Q: The target is sporulation protein YqfC from Clostridia, with this sequence: MNLNQHSKNVQQKIAHYLDIPKEIILDLPKITLIGDIQLYIENHRGIIEYTSEKIRIAIAIGELEIGGEKLVIRNITREEMYLDGHIKSVQFNR

The starting binder is: PSKAQQLLEYMEENREEVAEVLEPKNPKLFKETMEAFEEAYKVYKKSQVHLKEFSANPGAESKPLYKELKPVIDEFDAKSKVFQRKLRALMAQ

All structures and binding effects here are inferred by computation, not observed in experiments.

The first candidate changes the binder's tyrosine 10 to asparagine, glutamate 20 to tryptophan, valine 21 to asparagine and leucine 69 to isoleucine. What happens?

A: Computed binding goes down. In the starting binder, Tyr10 rests against the target's Lys13, Ile14 and Tyr17, and Val21 against its Ser7, Val10 and Gln11; the other two positions only graze the target. The candidate cannot be placed reliably, so its new contacts are unknown. The start remains the running best.

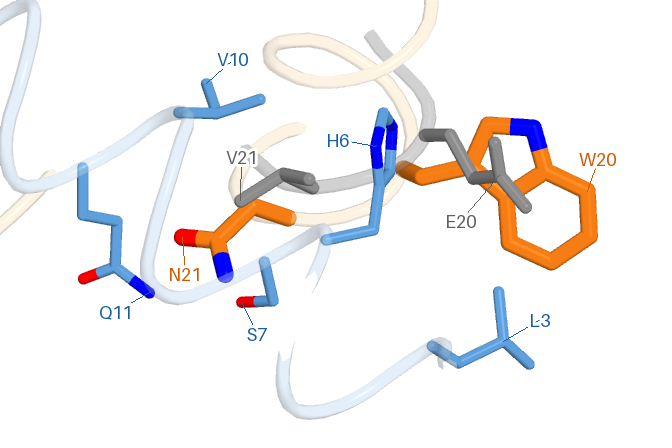
Valine 21 to asparagine and glutamate 20 to tryptophan, overlaid on the earlier pose near target His6, Ser7 and Gln11, with old side chains gray, new ones orange and target residues blue. In every panel, a dashed line is a polar contact in that particular model; the discussion ignores those that don't recur across predictions.

Q: What about alanine 4 to isoleucine, tyrosine 10 to glutamate, glutamate 17 to leucine and valine 21 to asparagine?

A: This is a predicted gain, and all four changes enter the running best. Binder Glu10 gives up the tyrosine's broader packing but forms a salt bridge with target Lys13. Leu17 keeps the contact with target His6 and adds Val10, a natural partner for a nonpolar side chain. Asn21 loses target Val10, but its amide hydrogen-bonds to Ser7 and Gln11, which valine's side chain cannot do. Ile4 makes no lasting contact. Better-matched chemistry along this target helix may explain the gain, though no change is isolated, and Asn21 also appears in the previous loss.

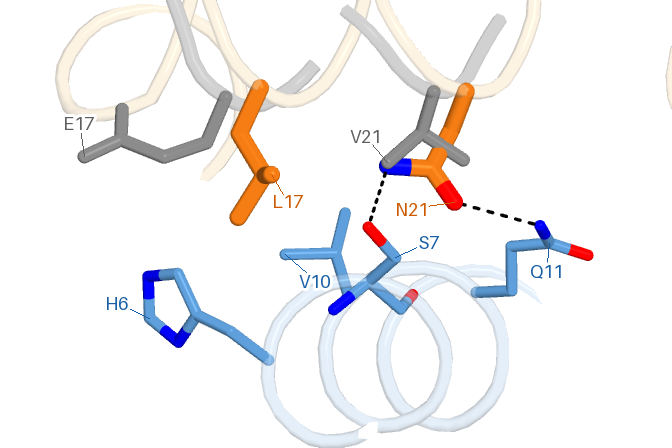
Valine 21 to asparagine and glutamate 17 to leucine, with target His6, Ser7, Val10 and Gln11.

Q: How do lysine 63 to histidine and glutamine 84 to phenylalanine fare?

A: They are predicted to be very harmful. Binder Gln84 lies against target Leu18, while Lys63 only brushes target Ile48. Phenylalanine might seem a good partner for leucine, but no dependable pose emerges to show what goes against it.

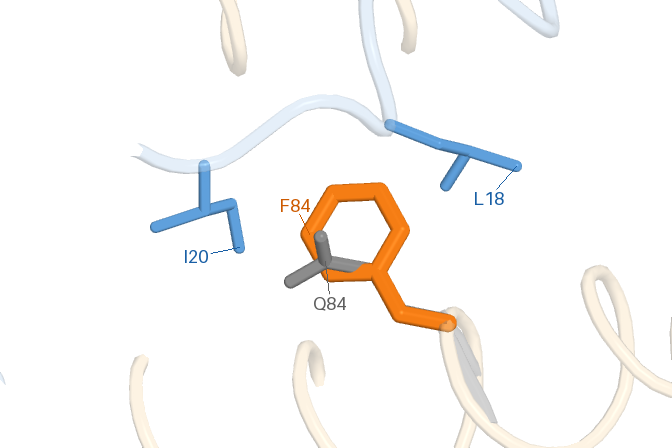
Glutamine 84 to phenylalanine, overlaid on the earlier pose beside target Leu18 and Ile20.

Q: And phenylalanine 54 to arginine with arginine 88 to histidine?

A: Computed binding drops sharply. Binder Phe54 sits against a hydrophobic patch formed by target Ile47, Tyr50 and Ile73, while Arg88 touches target Leu18 and hydrogen-bonds to its backbone. The new arrangement is uncertain, but a charge in that patch is probably costly, and histidine may be too short for the backbone bond.

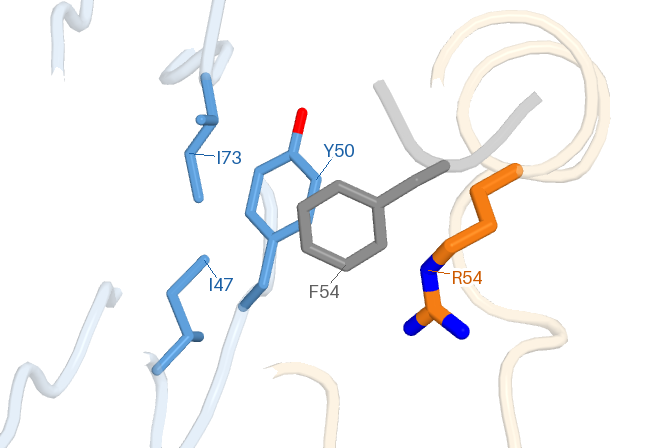
Phenylalanine 54 to arginine, overlaid on the earlier pose among target Ile47, Tyr50 and Ile73.

Q: What comes of glutamine 5 to lysine, leucine 69 to isoleucine, aspartate 74 to methionine and glutamine 84 to isoleucine?

A: A large predicted loss, with no trustworthy placement. The changes put at risk binder Gln5's hydrogen bond to target Asn75 and Gln84's packing against target Leu18. Leu69 and Asp74 make only marginal contact in the running best, but any of the four could contribute.

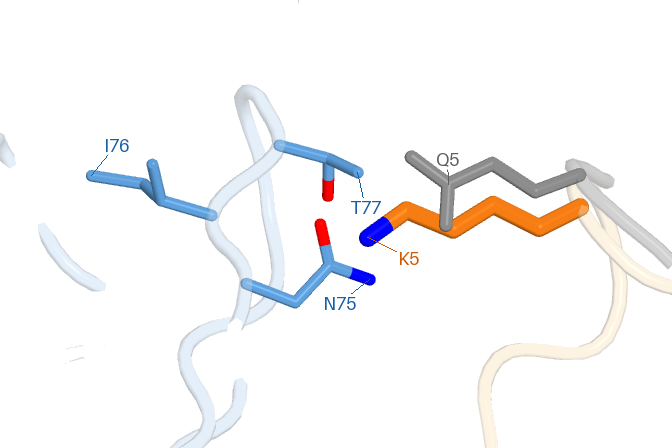
Glutamine 5 to lysine, overlaid on the earlier pose near target Asn75, Ile76 and Thr77.

Q: Suppose the changes are serine 2 to tyrosine, asparagine 21 to arginine, tyrosine 66 to glutamine and leucine 87 to phenylalanine?

A: That set is predicted to be strongly deleterious. Binder Tyr66 lies on target Gly46 and Ile47, hydrogen-bonding to the latter's backbone, and Leu87 meets target Ile14 and Leu18. Asn21 bonds to target Ser7 and Gln11, while Ser2 is peripheral. Side chains of different lengths may upset these fits, though the candidate's geometry is unresolved.

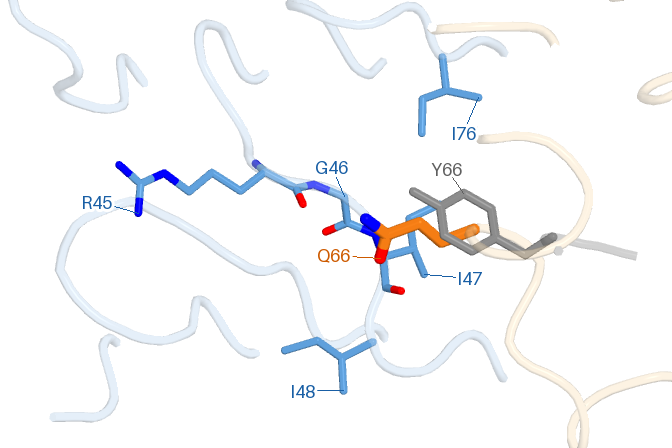
Tyrosine 66 to glutamine, overlaid on the earlier pose near target Gly46, Ile47 and Ile76.

Q: What about aspartate 74 to serine and methionine 91 to isoleucine?

A: Computed binding goes far down. Binder Asp74 only skims target Arg78, and Met91 leans on target Ile14. Isoleucine branches near its backbone and may not reach as flexible methionine does, but without a reliable pose that is a guess.

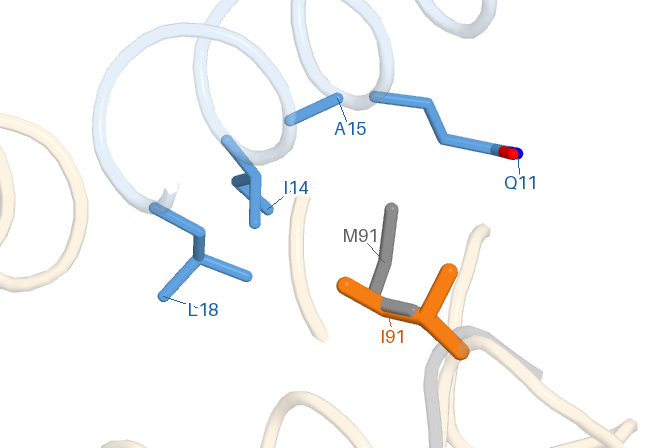
Methionine 91 to isoleucine, overlaid on the earlier pose near target Gln11, Ile14 and Leu18.

Q: Another candidate has glutamine 5 to isoleucine, leucine 51 to isoleucine, leucine 69 to glycine and arginine 88 to tryptophan. How does it do?

A: It is predicted to be very harmful, and finds no settled position. Binder Gln5 and Leu51 both meet target Asn75, and isoleucine cannot replace the glutamine's hydrogen bond. Arg88's bond to the backbone of target Leu18 is also at stake, and glycine may weaken the binder's fourth helix.

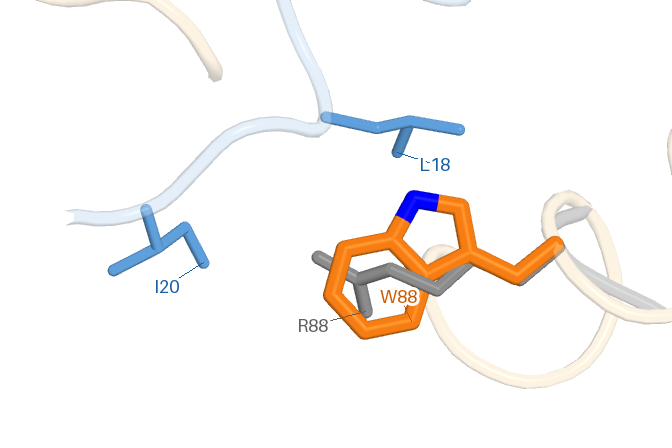
Arginine 88 to tryptophan, overlaid on the earlier pose beside target Leu18 and Ile20.

Q: And phenylalanine 54 to threonine with tyrosine 66 to phenylalanine?

A: The predicted loss is large. New contacts cannot be assigned, but threonine would cover less of the target's hydrophobic patch, and binder Phe66 lacks the hydroxyl needed to bond to the backbone of target Ile47. Both effects could loosen the same region.

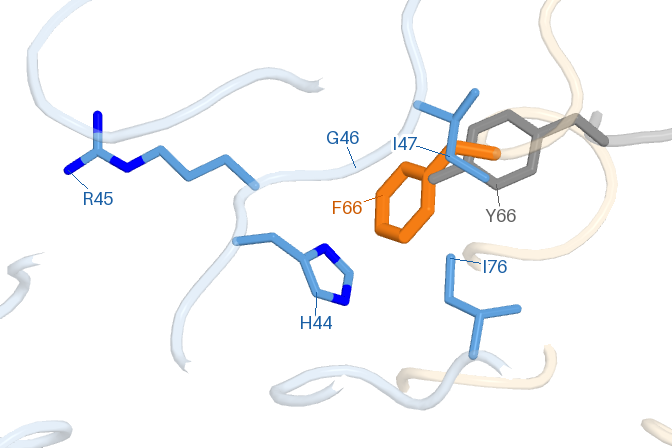
Tyrosine 66 to phenylalanine, overlaid on the earlier pose near target Gly46 and Ile47.

Q: What do proline 1 to methionine and leucine 17 to phenylalanine do?

A: Computed binding goes up, and both join the running best. Where binder Leu17 touches target His6 and Val10, Phe17 spreads across Ser7, Val10, Gln11 and Ile14. Pro1 hardly meets the target, whereas Met1 hydrogen-bonds through its backbone to target Tyr82. The broad ring plausibly covers the target helix better, although either change could carry the gain.

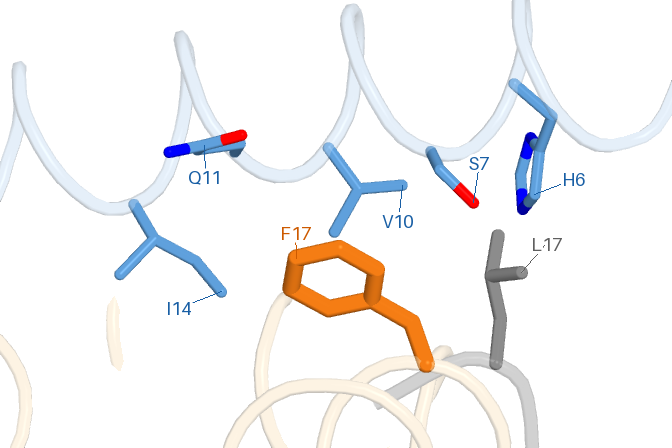
Leucine 17 to phenylalanine, with target His6, Ser7, Val10, Gln11 and Ile14.

Q: How about phenylalanine 17 to leucine together with tyrosine 66 to tryptophan?

A: The pair is predicted to be deleterious. Binder Trp66 keeps the backbone bond and packing at target Ile47 and adds Gly46 and Ile76, but Leu17 reaches only target Val10. Elsewhere, binder Asn21 gains packing against target Ser7, while Met1 loses target Tyr82 and Asn14 loses target Val10. The lost contacts may outweigh whatever tryptophan adds.

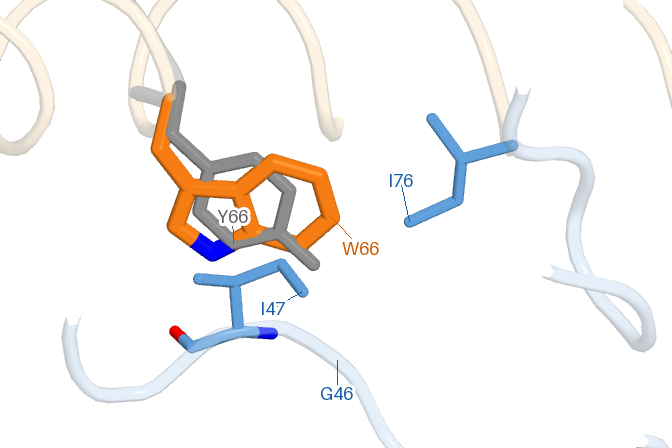
Tyrosine 66 to tryptophan, with target Gly46, Ile47 and Ile76.

Q: What follows from methionine 1 to leucine and phenylalanine 54 to glutamine?

A: Computed binding falls steeply, leaving no credible pose. Binder Met1 bonds to target Tyr82 through its backbone, which leucine could in principle do too. The likelier cause is a polar amide replacing the ring against target Ile47, Tyr50 and Ile73.

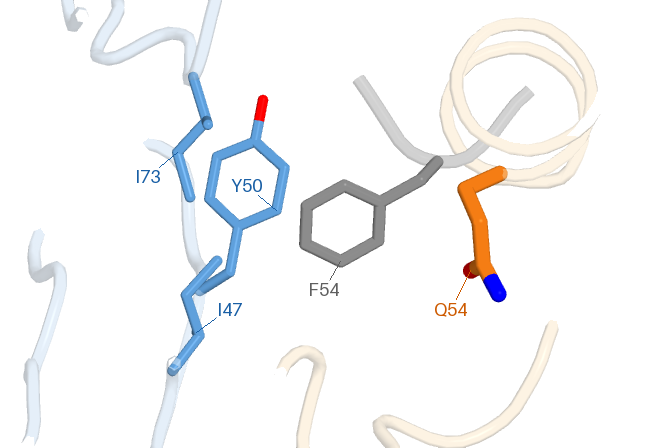
Phenylalanine 54 to glutamine, overlaid on the earlier pose among target Ile47, Tyr50 and Ile73.

Q: And phenylalanine 54 to leucine with leucine 69 to phenylalanine?

A: This too is a large predicted loss, with uncertain contacts. Leucine keeps binder position 54 hydrophobic, so the patch may need the ring's size and flat shape as well. Alternatively, a ring may fit poorly in place of Leu69, which only grazes target Ile76.

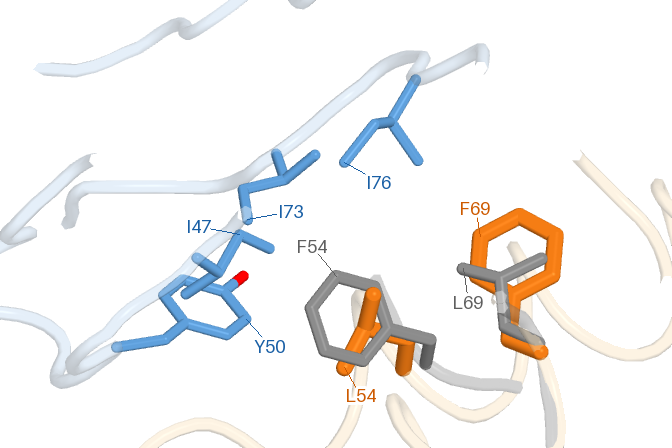
Phenylalanine 54 to leucine and leucine 69 to phenylalanine, with target Ile47, Tyr50, Ile73 and Ile76.

Q: What about serine 2 to alanine, serine 62 to threonine, leucine 69 to alanine and lysine 81 to arginine?

A: Together they are predicted to be highly deleterious. Binder Ser62 nestles against target Tyr50 and bonds to its backbone, Lys81 forms a salt bridge with target Glu79, and the other two scarcely make contact. Threonine's extra methyl might crowd the site, or alanine might leave a gap within the binder, but there is no firm pose to decide.

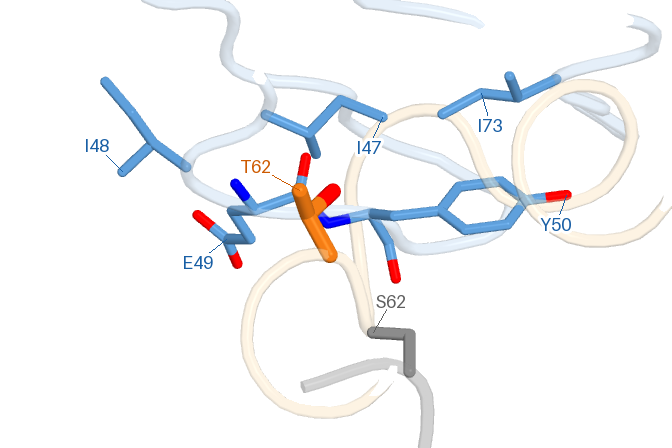
Serine 62 to threonine, overlaid on the earlier pose near target Glu49 and Tyr50.

Q: How do glutamine 5 to threonine and aspartate 77 to tryptophan turn out?

A: Computed binding goes down. The shorter binder Thr5 loses the hydrogen bond to target Asn75. Trp77 still lies against target Arg78 and removes a like-charge encounter with target Glu79, but gives up aspartate's salt bridge to that arginine. Binder Tyr66 picks up target Gly46, apparently too little to offset the lost polar contacts.

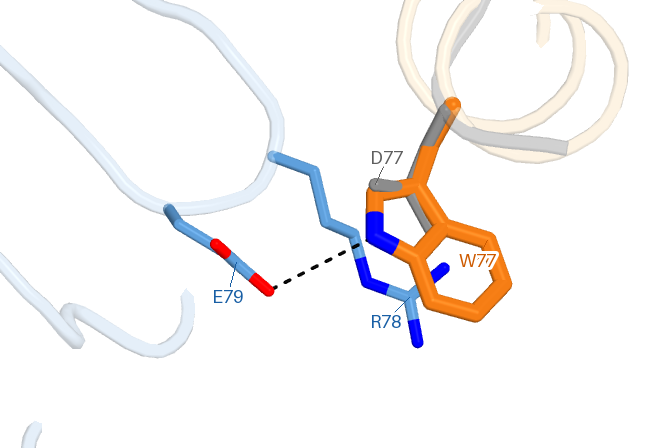
Aspartate 77 to tryptophan, with target Arg78 and Glu79.

Q: And glutamine 84 to phenylalanine with arginine 88 to phenylalanine?

A: They bring a large predicted loss. Binder position 84 shifts from target Leu18 to Ile14 and Tyr17. Phe88 meets target Ile14, Ala15 and Leu18 without arginine's bond to the backbone. Binder Phe17 and Met91 gain target Leu3 and Gln11 respectively, but Gln6 loses its hydrogen bond and packing with target Tyr17, and Leu7 loses target Leu18. The rings seem to displace useful contacts as they make their own.

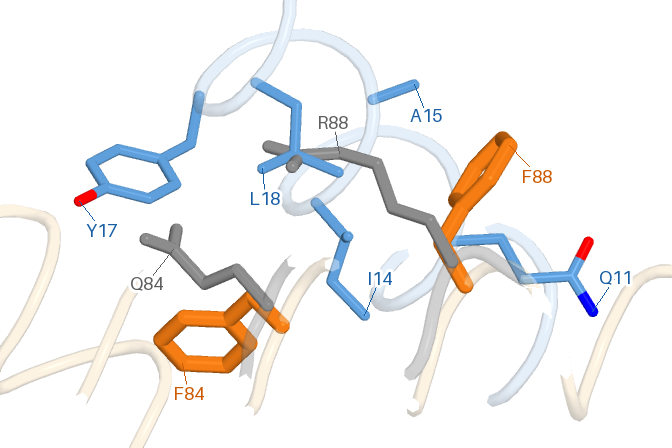
Arginine 88 to phenylalanine and glutamine 84 to phenylalanine, with the old binder overlaid on the new pose near target Ile14, Tyr17 and Leu18.

Q: What happens with phenylalanine 76 to histidine and leucine 90 to valine?

A: The pair is predicted to be helpful, and this candidate becomes the running best. Binder Phe76 only brushes target Thr77, and Leu90, His76 and Val90 have no persistent target contact. The contacts do not explain this gain.

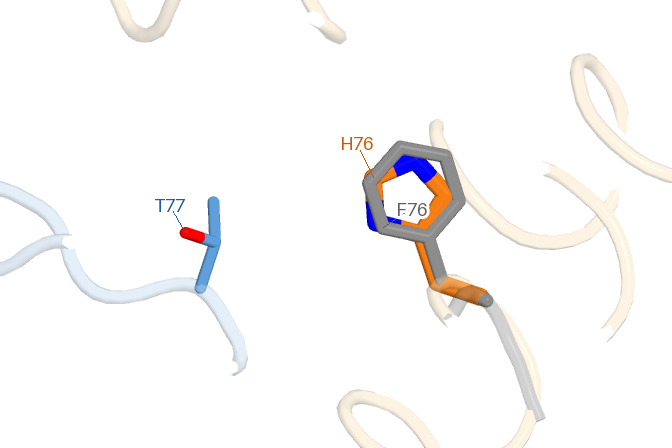
Phenylalanine 76 to histidine, with target Thr77.

Q: What about glutamine 48 to serine and leucine 51 to tyrosine?

A: Computed binding goes down a long way. Binder Leu51 rests on target Asn75, which Gln48 hardly reaches. Tyrosine may be too bulky there, though the candidate cannot be positioned well enough to tell.

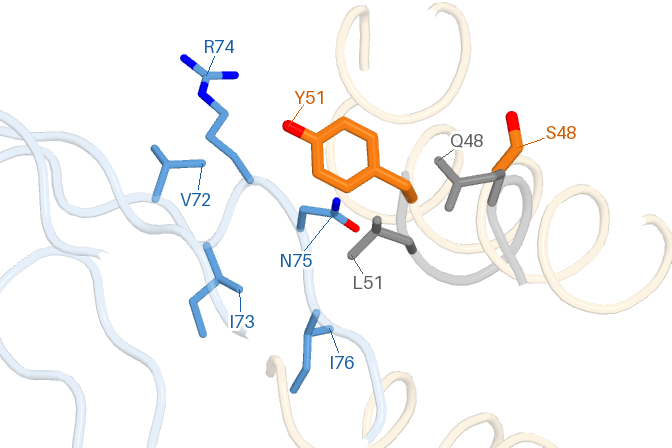
Leucine 51 to tyrosine and glutamine 48 to serine, overlaid on the earlier pose near target Ile73, Arg74 and Asn75.

Q: And serine 2 to tyrosine, glutamine 6 to glutamate, leucine 7 to phenylalanine and phenylalanine 54 to histidine?

A: These are predicted to be very harmful, with no reliable complex. Binder Ser2 is marginal, but Gln6 hydrogen-bonds to target Tyr17, and Leu7 fits against target Ile14, Tyr17 and Leu18. Added charge and bulk may disturb that fit, while histidine offers the hydrophobic patch a smaller, more polar ring.

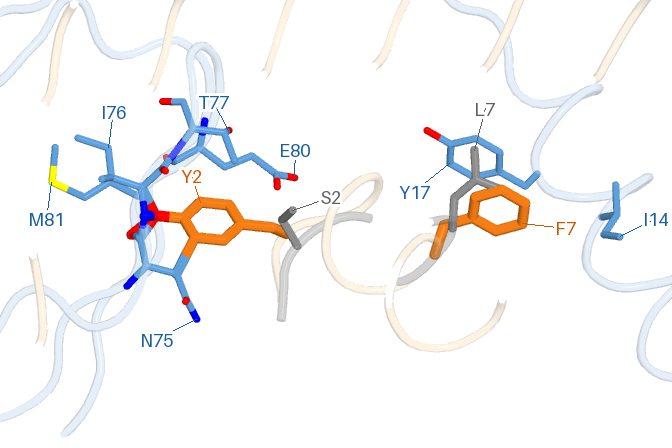
Serine 2 to tyrosine and leucine 7 to phenylalanine, with target Ile14, Tyr17, Asn75 and Glu80.

Q: Which design is best overall?

A: The one carrying proline 1 to methionine, alanine 4 to isoleucine, tyrosine 10 to glutamate, glutamate 17 to phenylalanine, valine 21 to asparagine, phenylalanine 76 to histidine and leucine 90 to valine. It shows a large predicted gain over the start, and its interface is modelled with confidence.

Its sequence is: MSKIQQLLEEMEENREFVAENLEPKNPKLFKETMEAFEEAYKVYKKSQVHLKEFSANPGAESKPLYKELKPVIDEHDAKSKVFQRKLRAVMAQ

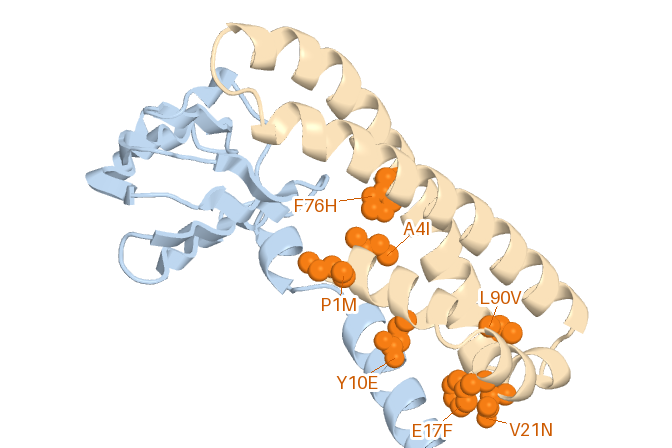
The whole final complex, with the target pale blue, the binder pale orange and side chains that differ from the start as orange spheres.

Q: What does this target want from a binder?

A: Along the target helix from Ser7 to Leu18, the predictions favor nonpolar cover from binder Leu7, Phe17, Leu87 and Met91, edged by hydrogen bonds from Gln6 and Arg88. Binder Glu10 and Asn21 arrive in a predicted gain, but their salt bridge and hydrogen bonds do not persist in the final model, so their roles are less certain.

On the target's strands and loops, the predictions favor binder Phe54 against target Ile47, Tyr50 and Ile73, with the hydroxyls of binder Ser55, Ser62 and Tyr66 bonding to target backbone. They also favor an amide at binder position 5 and leucine at 51 for target Asn75, and acidic side chains at 74 and 77 for target Arg78.

They disfavor replacing binder Phe54, putting aromatic rings at 84 and 88, and trading polar bonds for bulk. Every candidate that alters binder Leu69 also loses computed binding, despite that residue's faint contact. All these changes come in groups, so each preference for a single position remains an inference.